Q: What are the starting sequences?

The target, an ankyrin repeat domain-containing protein from Burkholderia: MTTATLNALRDALSNDDFDTISSLIKEIRGTSVLNVALDGNGRTALMTAILYGCSVKTVARLLFAGADLNARNIHGRTAFHEAVRLADDVNTEGIVKLFINAGADLDAIDNDGWSVRDRLDDMGYTMTNLAIAA

The starting minibinder: MSPAARAFRELFPRAPAHALRAAVRLAFAAYLDRNPRPPGGRPPFRPEDLPLEDLIDQLYERAPLEALRRKYGPR

This is the structural model for those sequences.
Amino acid sequence: MTTATLNALRDALSNDDFDTISSLIKEIRGTSVLNVALDGNGRTALMTAILYGCSVKTVARLLFAGADLNARNIHGRTAFHEAVRLADDVNTEGIVKLFINAGADLDAIDNDGWSVRDRLDDMGYTMTNLAIAA
Amino acid sequence: MSPAARAFRELFPRAPAHALRAAVRLAFAAYLDRNPRPPGGRPPFRPEDLPLEDLIDQLYERAPLEALRRKYGPR
């Protein structure tokens, strides 16, 4: 994986540039490159999309391309942990549903001892509330 | 637009909305990394729950101020 490709992907994610992201994914599909860390915090492309608030469409594109839902950054957090930690009222509900449908483990524990389920409970979101919104 | 994003727009008036939103999220993520268990242990603070100055400080720490002002700052 070249540094130029990683930089291009990070830049495209920072702008939620779906067409550029899709083109880059075509170049790296079927390799381990999709799941390498893009920064010093160990964030994968999936986590980076979450960080920058990319749309559910972009996050789905990464997942369907083979992004590893279980990869962990330097804090032991998966993309799902990050999604609930950086929750907003624009994308979070759609991303939560997407990750659950993709088989994400709600009970995986980060280095701070928190699960996604714990954080959803702390936020006042219940699985019932998420299902009602669906 | 959130209060934090409106404040960041004043600092970077030429920034598109997605860049402002990304900047707020980057600053908020940096704050949370410094404070992994916010007061109350409860629900992740939204950016608007933090003093604006704390968010601005995190943004400046993560990116060169002069480069941001050149790209998105006032003319």

How does the binder sit?

A: All structures and binding outcomes here are computed predictions, not measurements. The binder's second helix lies along the target. Its H18 meets target N15, its R21 and R25 pair with target D88, and its D33 pairs with target R77 and R85. Binder A22 and L26 rest on target Y52 and L51, and F28 and A29 on target L86. The following loop reaches target W114 and M123.

Each candidate carries substitutions in the parent, the best binder so far.

Q: What do R25→Q, L32→F, P36→D and R37→Q do?

A: Predicted affinity falls, and no reliable pose emerges. Binder R25 also hydrogen-bonds to the backbone of target I50, L51 and L86, a network that shorter, neutral glutamine probably cannot reproduce.

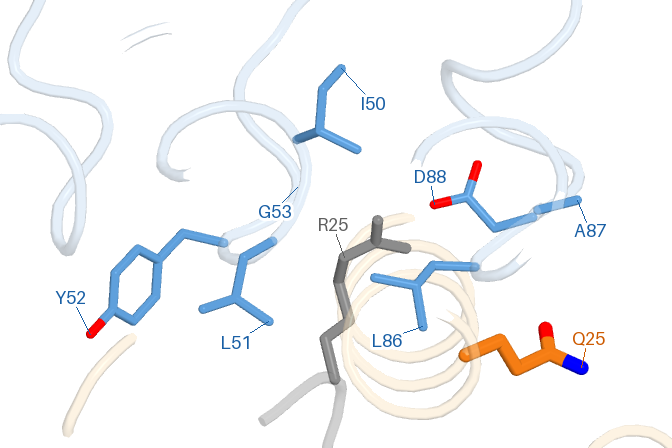
R25→Q overlaid on the parent's pose near target I50, L51, L86 and D88, with the old side chain gray, the new orange and target residues blue. Dashes in these pictures mark polar contacts in a single prediction; some don't hold up in repeat predictions, and the text doesn't count them.

Q: And R25→V, D33→E, R37→D and P44→T?

A: This candidate underperforms in silico, with its placement uncertain. Valine has no side-chain hydrogen-bond donor to replace the arginine's, though the three other substitutions may contribute.

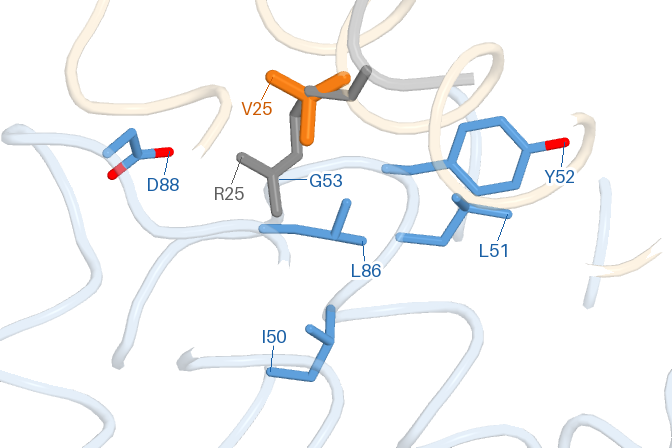
R25→V overlaid on the parent's pose near target L51, L86 and D88.

Q: What about R21→K, R25→V, P36→S and R37→M?

A: They are predicted to be damaging, and the pose is unresolved. Lysine keeps a positive charge, but both arginines facing target D88 are gone. Like the previous two, this candidate also replaces R37, which rests on target W114, so blame cannot be assigned.

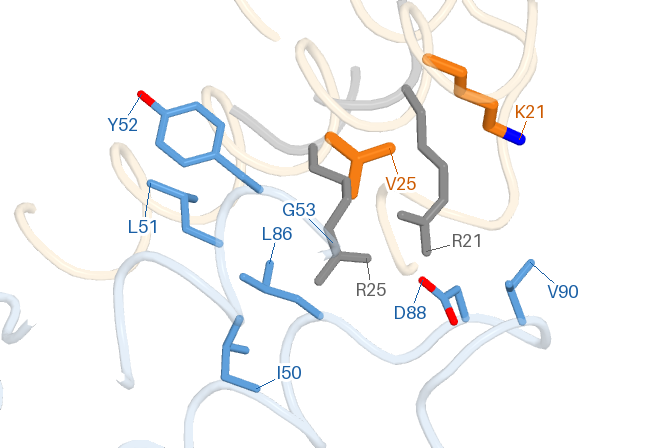
R25→V and R21→K overlaid on the parent's pose near target G53 and D88.

Q: How do H18→R and L26→V fare?

A: Predicted affinity rises, and this becomes the parent. Histidine contacts only target N15, whereas the longer arginine hydrogen-bonds to the backbone of N15 and Y52 and lies against acidic D16. Binder V26 keeps target L51 and adds Y52. Either substitution could be responsible.

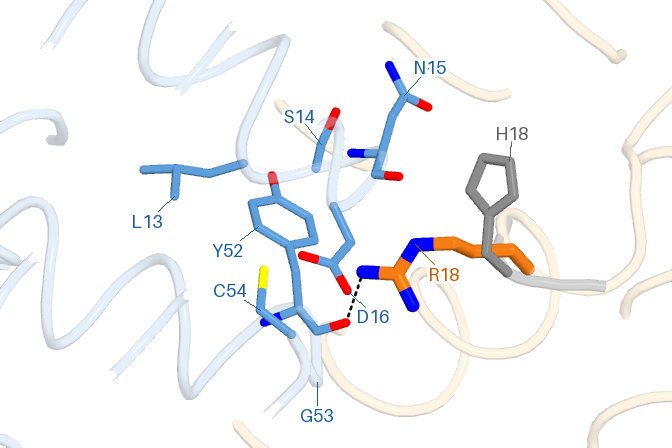
H18→R beside target N15, D16 and Y52.

Q: What comes of F28→Y, D33→I, R42→H and P43→K?

A: The candidate is far inferior by the score and has no dependable pose. In the parent, D33 forms salt bridges with target R43, R77 and R85. Isoleucine cannot balance those charges, a likely cause.

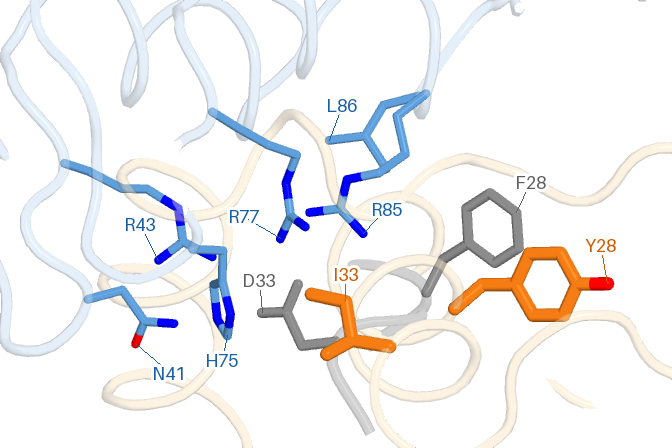
D33→I and F28→Y overlaid on the parent's pose near target R43, R77, R85 and L86.

Q: And R25→E, V26→F, P36→K and R42→D?

A: Predicted affinity falls sharply, leaving no trustworthy pose. Glutamate would face target D88 and backbone oxygens, which should repel it, and phenylalanine may crowd target L51 and Y52.

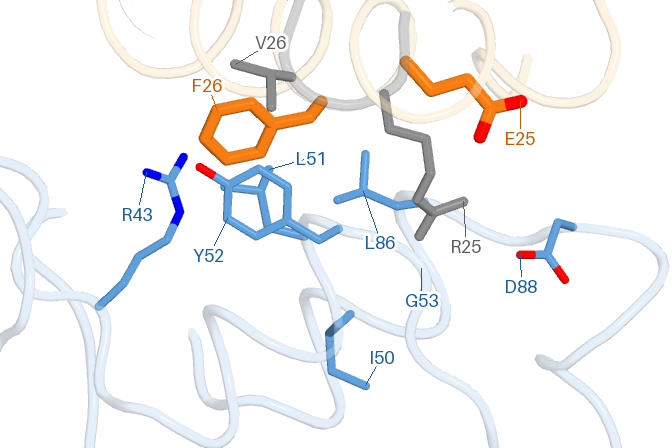
R25→E and V26→F overlaid on the parent's pose near target L51, Y52 and D88.

Q: What do A19→E and F45→K do?

A: They are predicted to be tolerated, without gain, so the parent stays. Phenylalanine's packing against target R119, D122 and M123 gives way to lysine contacting D122 and hydrogen-bonding to its backbone. Binder E19 only grazes target N15, and binder R18 loses some contacts, so the effects may cancel.

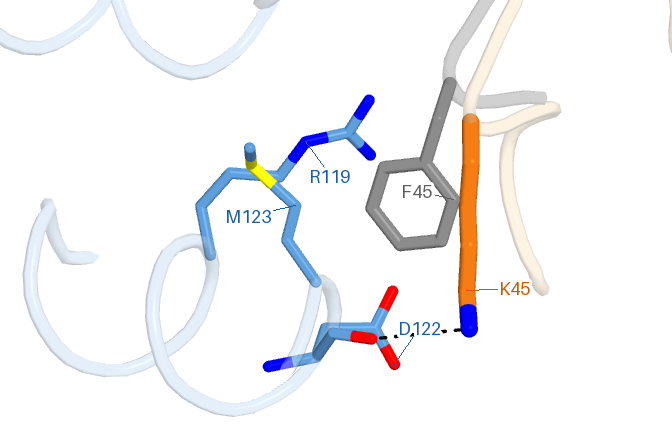
F45→K near target R119, D122 and M123.

Q: How about R18→Q, R25→Y, V26→F and P44→R?

A: The set is predicted to be severely damaging, with no convincing pose. Two arginines that bond to the target's backbone disappear, and two bulky rings enter a probably tight space beside target L51.

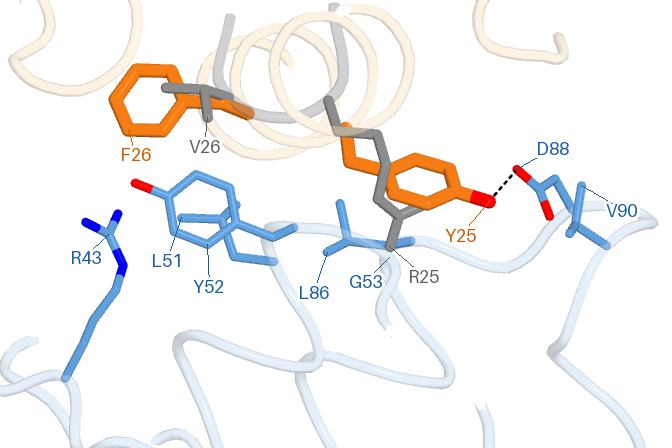
R25→Y and V26→F near target L51, Y52 and D88.

Q: And R18→H, P43→R, F45→Y and R62→A?

A: The candidate is about level by the score and is not kept. Histidine still rests on target N15 and D16 but lacks arginine's backbone bonds, and the other three new residues make no lasting contact. This suggests that R18 is not essential.

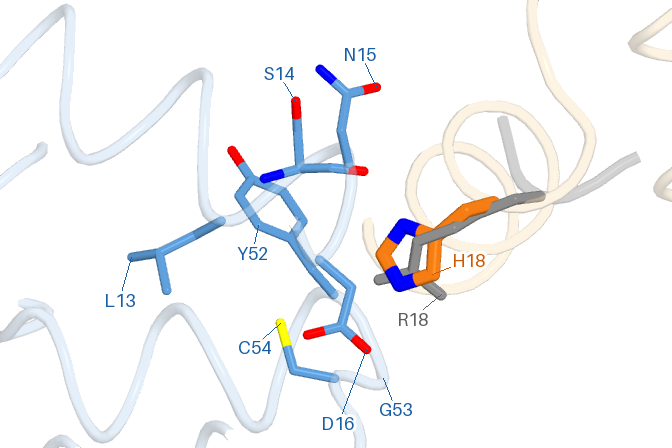
R18→H beside target N15, D16 and Y52.

Q: What happens with A29→I and P64→Y?

A: The pair underperforms badly in silico, and the pose becomes uncertain. Binder A29 sits against target L86, perhaps with no room for a branched side chain. P64 only brushes target Y52, though replacing a proline could disturb the binder's fold.

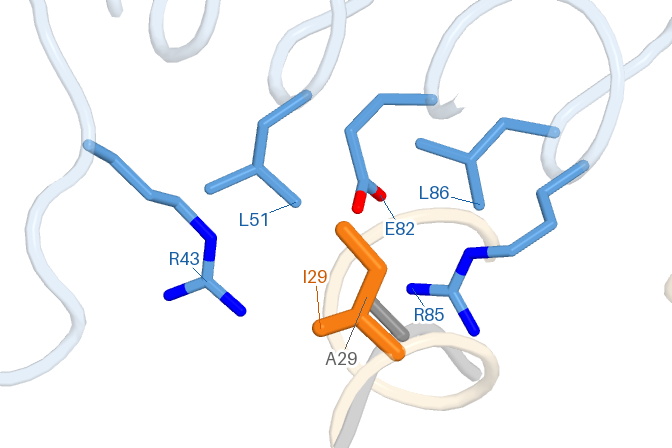
A29→I near target L51, R85 and L86.

Q: And A22→V with P43→R?

A: This candidate outperforms in silico and becomes the parent. Alanine only skims target Y52 in the outgoing parent, while valine packs against it, plausibly filling a hydrophobic gap. Binder R18 shifts its backbone bonding from target N15 to L13 and S14. The new binder R43 hardly reaches target D122.

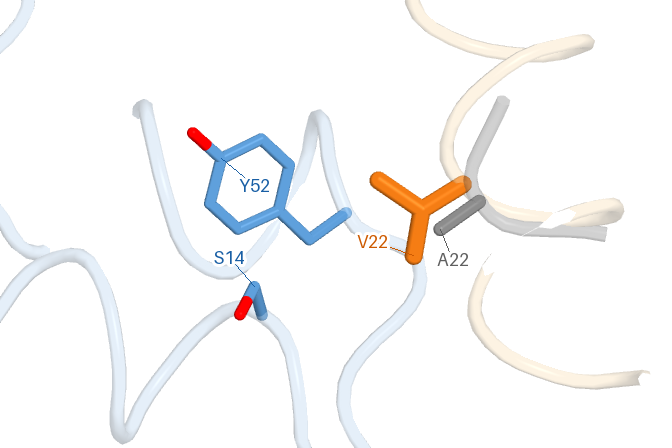
A22→V beside target S14 and Y52.

Q: What about R18→L, A29→V, D33→Y and F45→Y?

A: Predicted affinity falls steeply, and no pose is dependable. Leucine cannot make arginine's hydrogen bonds, tyrosine cannot replace aspartate's salt bridges, and position 29 again grows. Any of these could contribute.

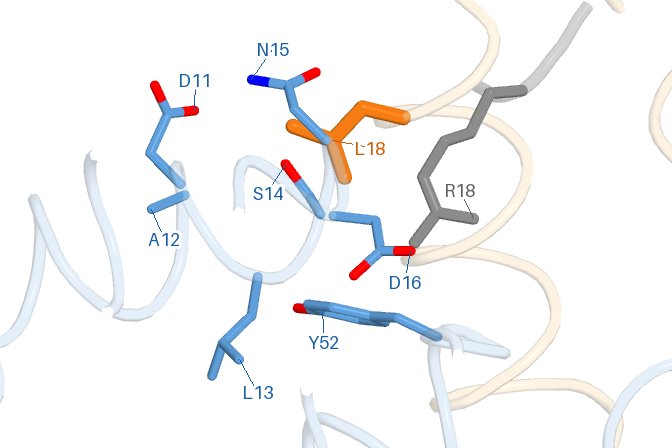
R18→L overlaid on the parent's pose near target L13, S14, N15 and Y52.

Q: How do L32→V and P44→K fare?

A: They are inferior by the score. Valine still lies against target R85, though it may cover less of that long side chain than leucine, and lysine loses proline's faint touch on target D122. The contacts offer no firm explanation.

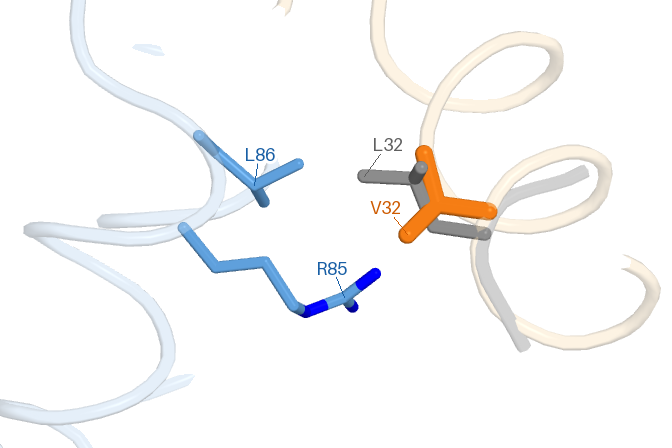
L32→V beside target R85 and L86.

Q: And F28→W, L32→F, R42→E and R43→Q?

A: The candidate underperforms in silico. Tryptophan keeps the contact with target L86, but phenylalanine scarcely meets target R85, where leucine packs. The loop also loses two positive charges near target D122, which may matter too.

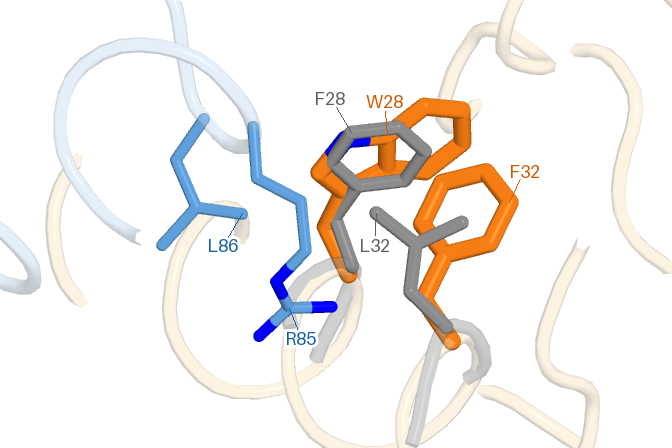
F28→W and L32→F beside target R85 and L86.

Q: What do N35→H, F45→K, E48→D and I56→L do?

A: They are predicted to be advantageous, and all pass into the new parent. F45, by now only grazing target R85, becomes a lysine that hydrogen-bonds to the backbone of target D122 and rests on M123. The other three make no stable contact. Since F45→K brings no gain alongside A19→E, context may matter.

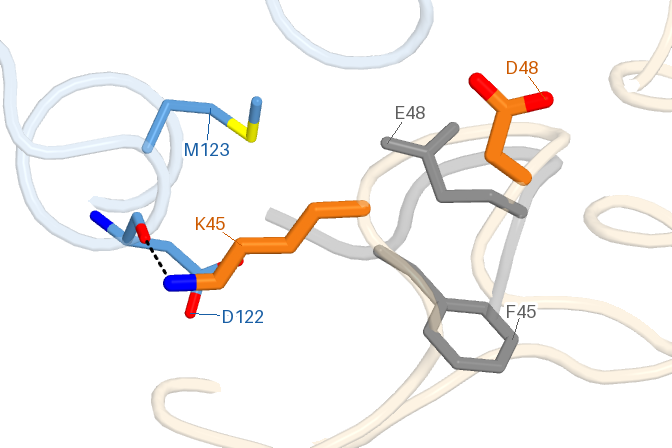
F45→K and E48→D with target D122 and M123.

Q: And A17→E, G41→S, Q58→G and R62→E?

A: The candidate is superior by the score and becomes the parent. The new residues hardly touch the target: S41 brushes its D122, and E62 its N41. The benefit may be indirect, since binder R43 and K45 now form salt bridges with target D122, although binder R21 lets go of target G53 and D88.

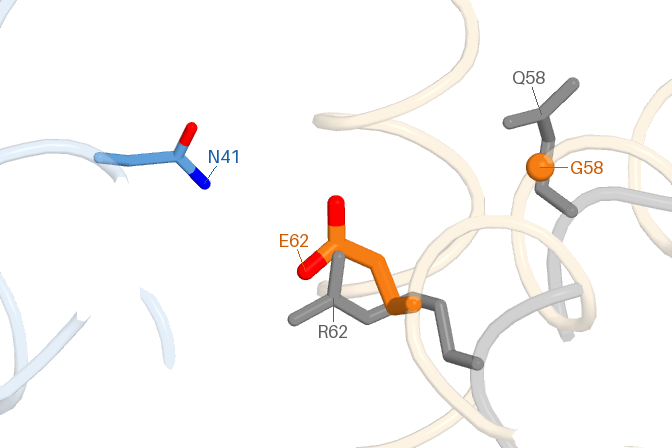
R62→E and Q58→G with target N41.

Q: What comes of D33→Q, R43→D, K45→M and R46→N?

A: Predicted affinity falls greatly. Glutamine hydrogen-bonds to target H75 and R77 but lacks aspartate's salt bridges to R77 and R85. Both loop salt bridges to target D122 also vanish. Lost charge pairing at either site is the likely cost.

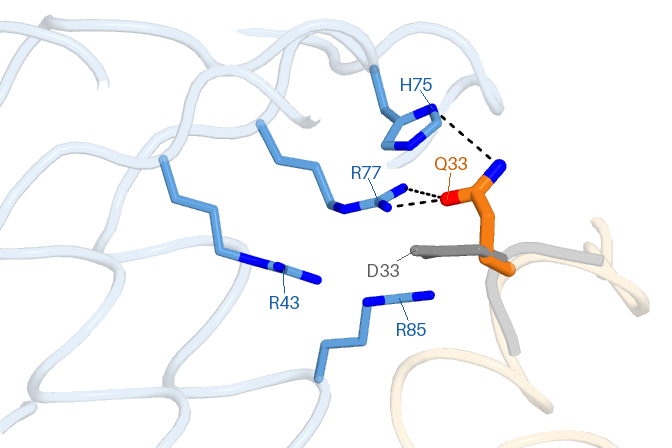
D33→Q among target R43, H75, R77 and R85.

Q: How about R25→E, F28→Y, L32→D and P39→T?

A: They are predicted to be highly damaging, with no reliable pose. Glutamate again confronts target D88, while more polar residues replace those resting on target L86, R85 and W114.

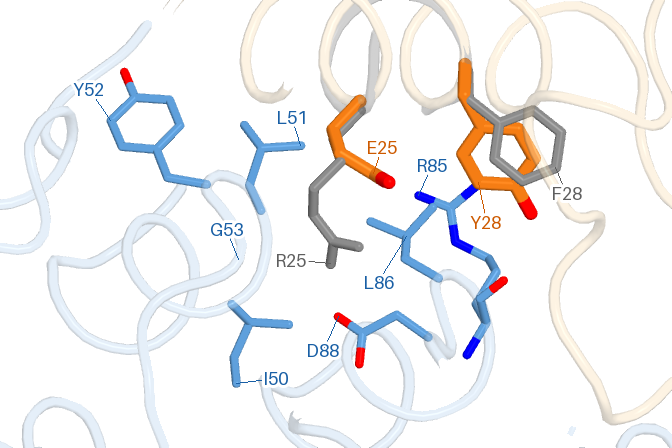
R25→E and F28→Y overlaid on the parent's pose near target L51, L86 and D88.

Q: Which design is best overall?

A: The parent formed by adding A17→E, G41→S, Q58→G and R62→E is far superior to the start by the score, with a confidently predicted interface.

Its sequence: MSPAARAFRELFPRAPERALRVAVRVAFAAYLDRHPRPPGSRRPKRPDDLPLEDLLDGLYEEAPLEALRRKYGPR

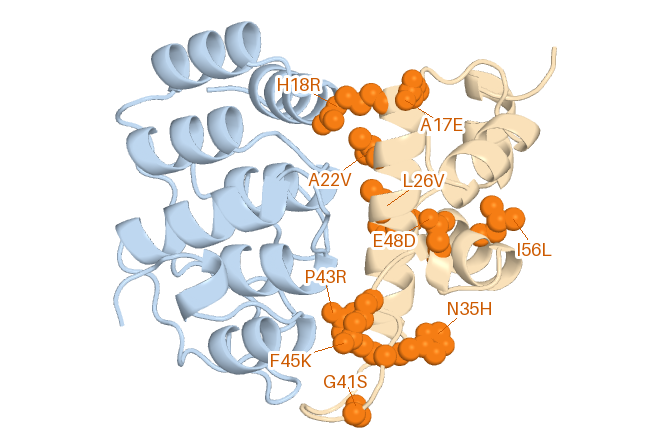
The final complex, with the target pale blue, the binder pale orange and side chains that differ from the start as orange spheres.

Q: What does this target want from a binder?

A: The predictions favor a helix with two charged anchors: R25, facing target D88 and nearby backbone oxygens, and D33, facing target R77 and R85. Every candidate replacing either does worse, though always with other substitutions present.

Around them, the favored binder side chains are hydrophobic and closely fitted: valines at 22 and 26 by target Y52 and L51, F28 and a small A29 on target L86, and L32 along target R85. R18 bonds to the target's backbone, but histidine appears tolerable. In the loop, P39 rests on target W114, and positive residues at 43 and 45 suit target D122.

The predictions argue against neutralizing or reversing the anchors, adding bulk at 26 or 29, replacing L32, and stripping positive charge from the loop.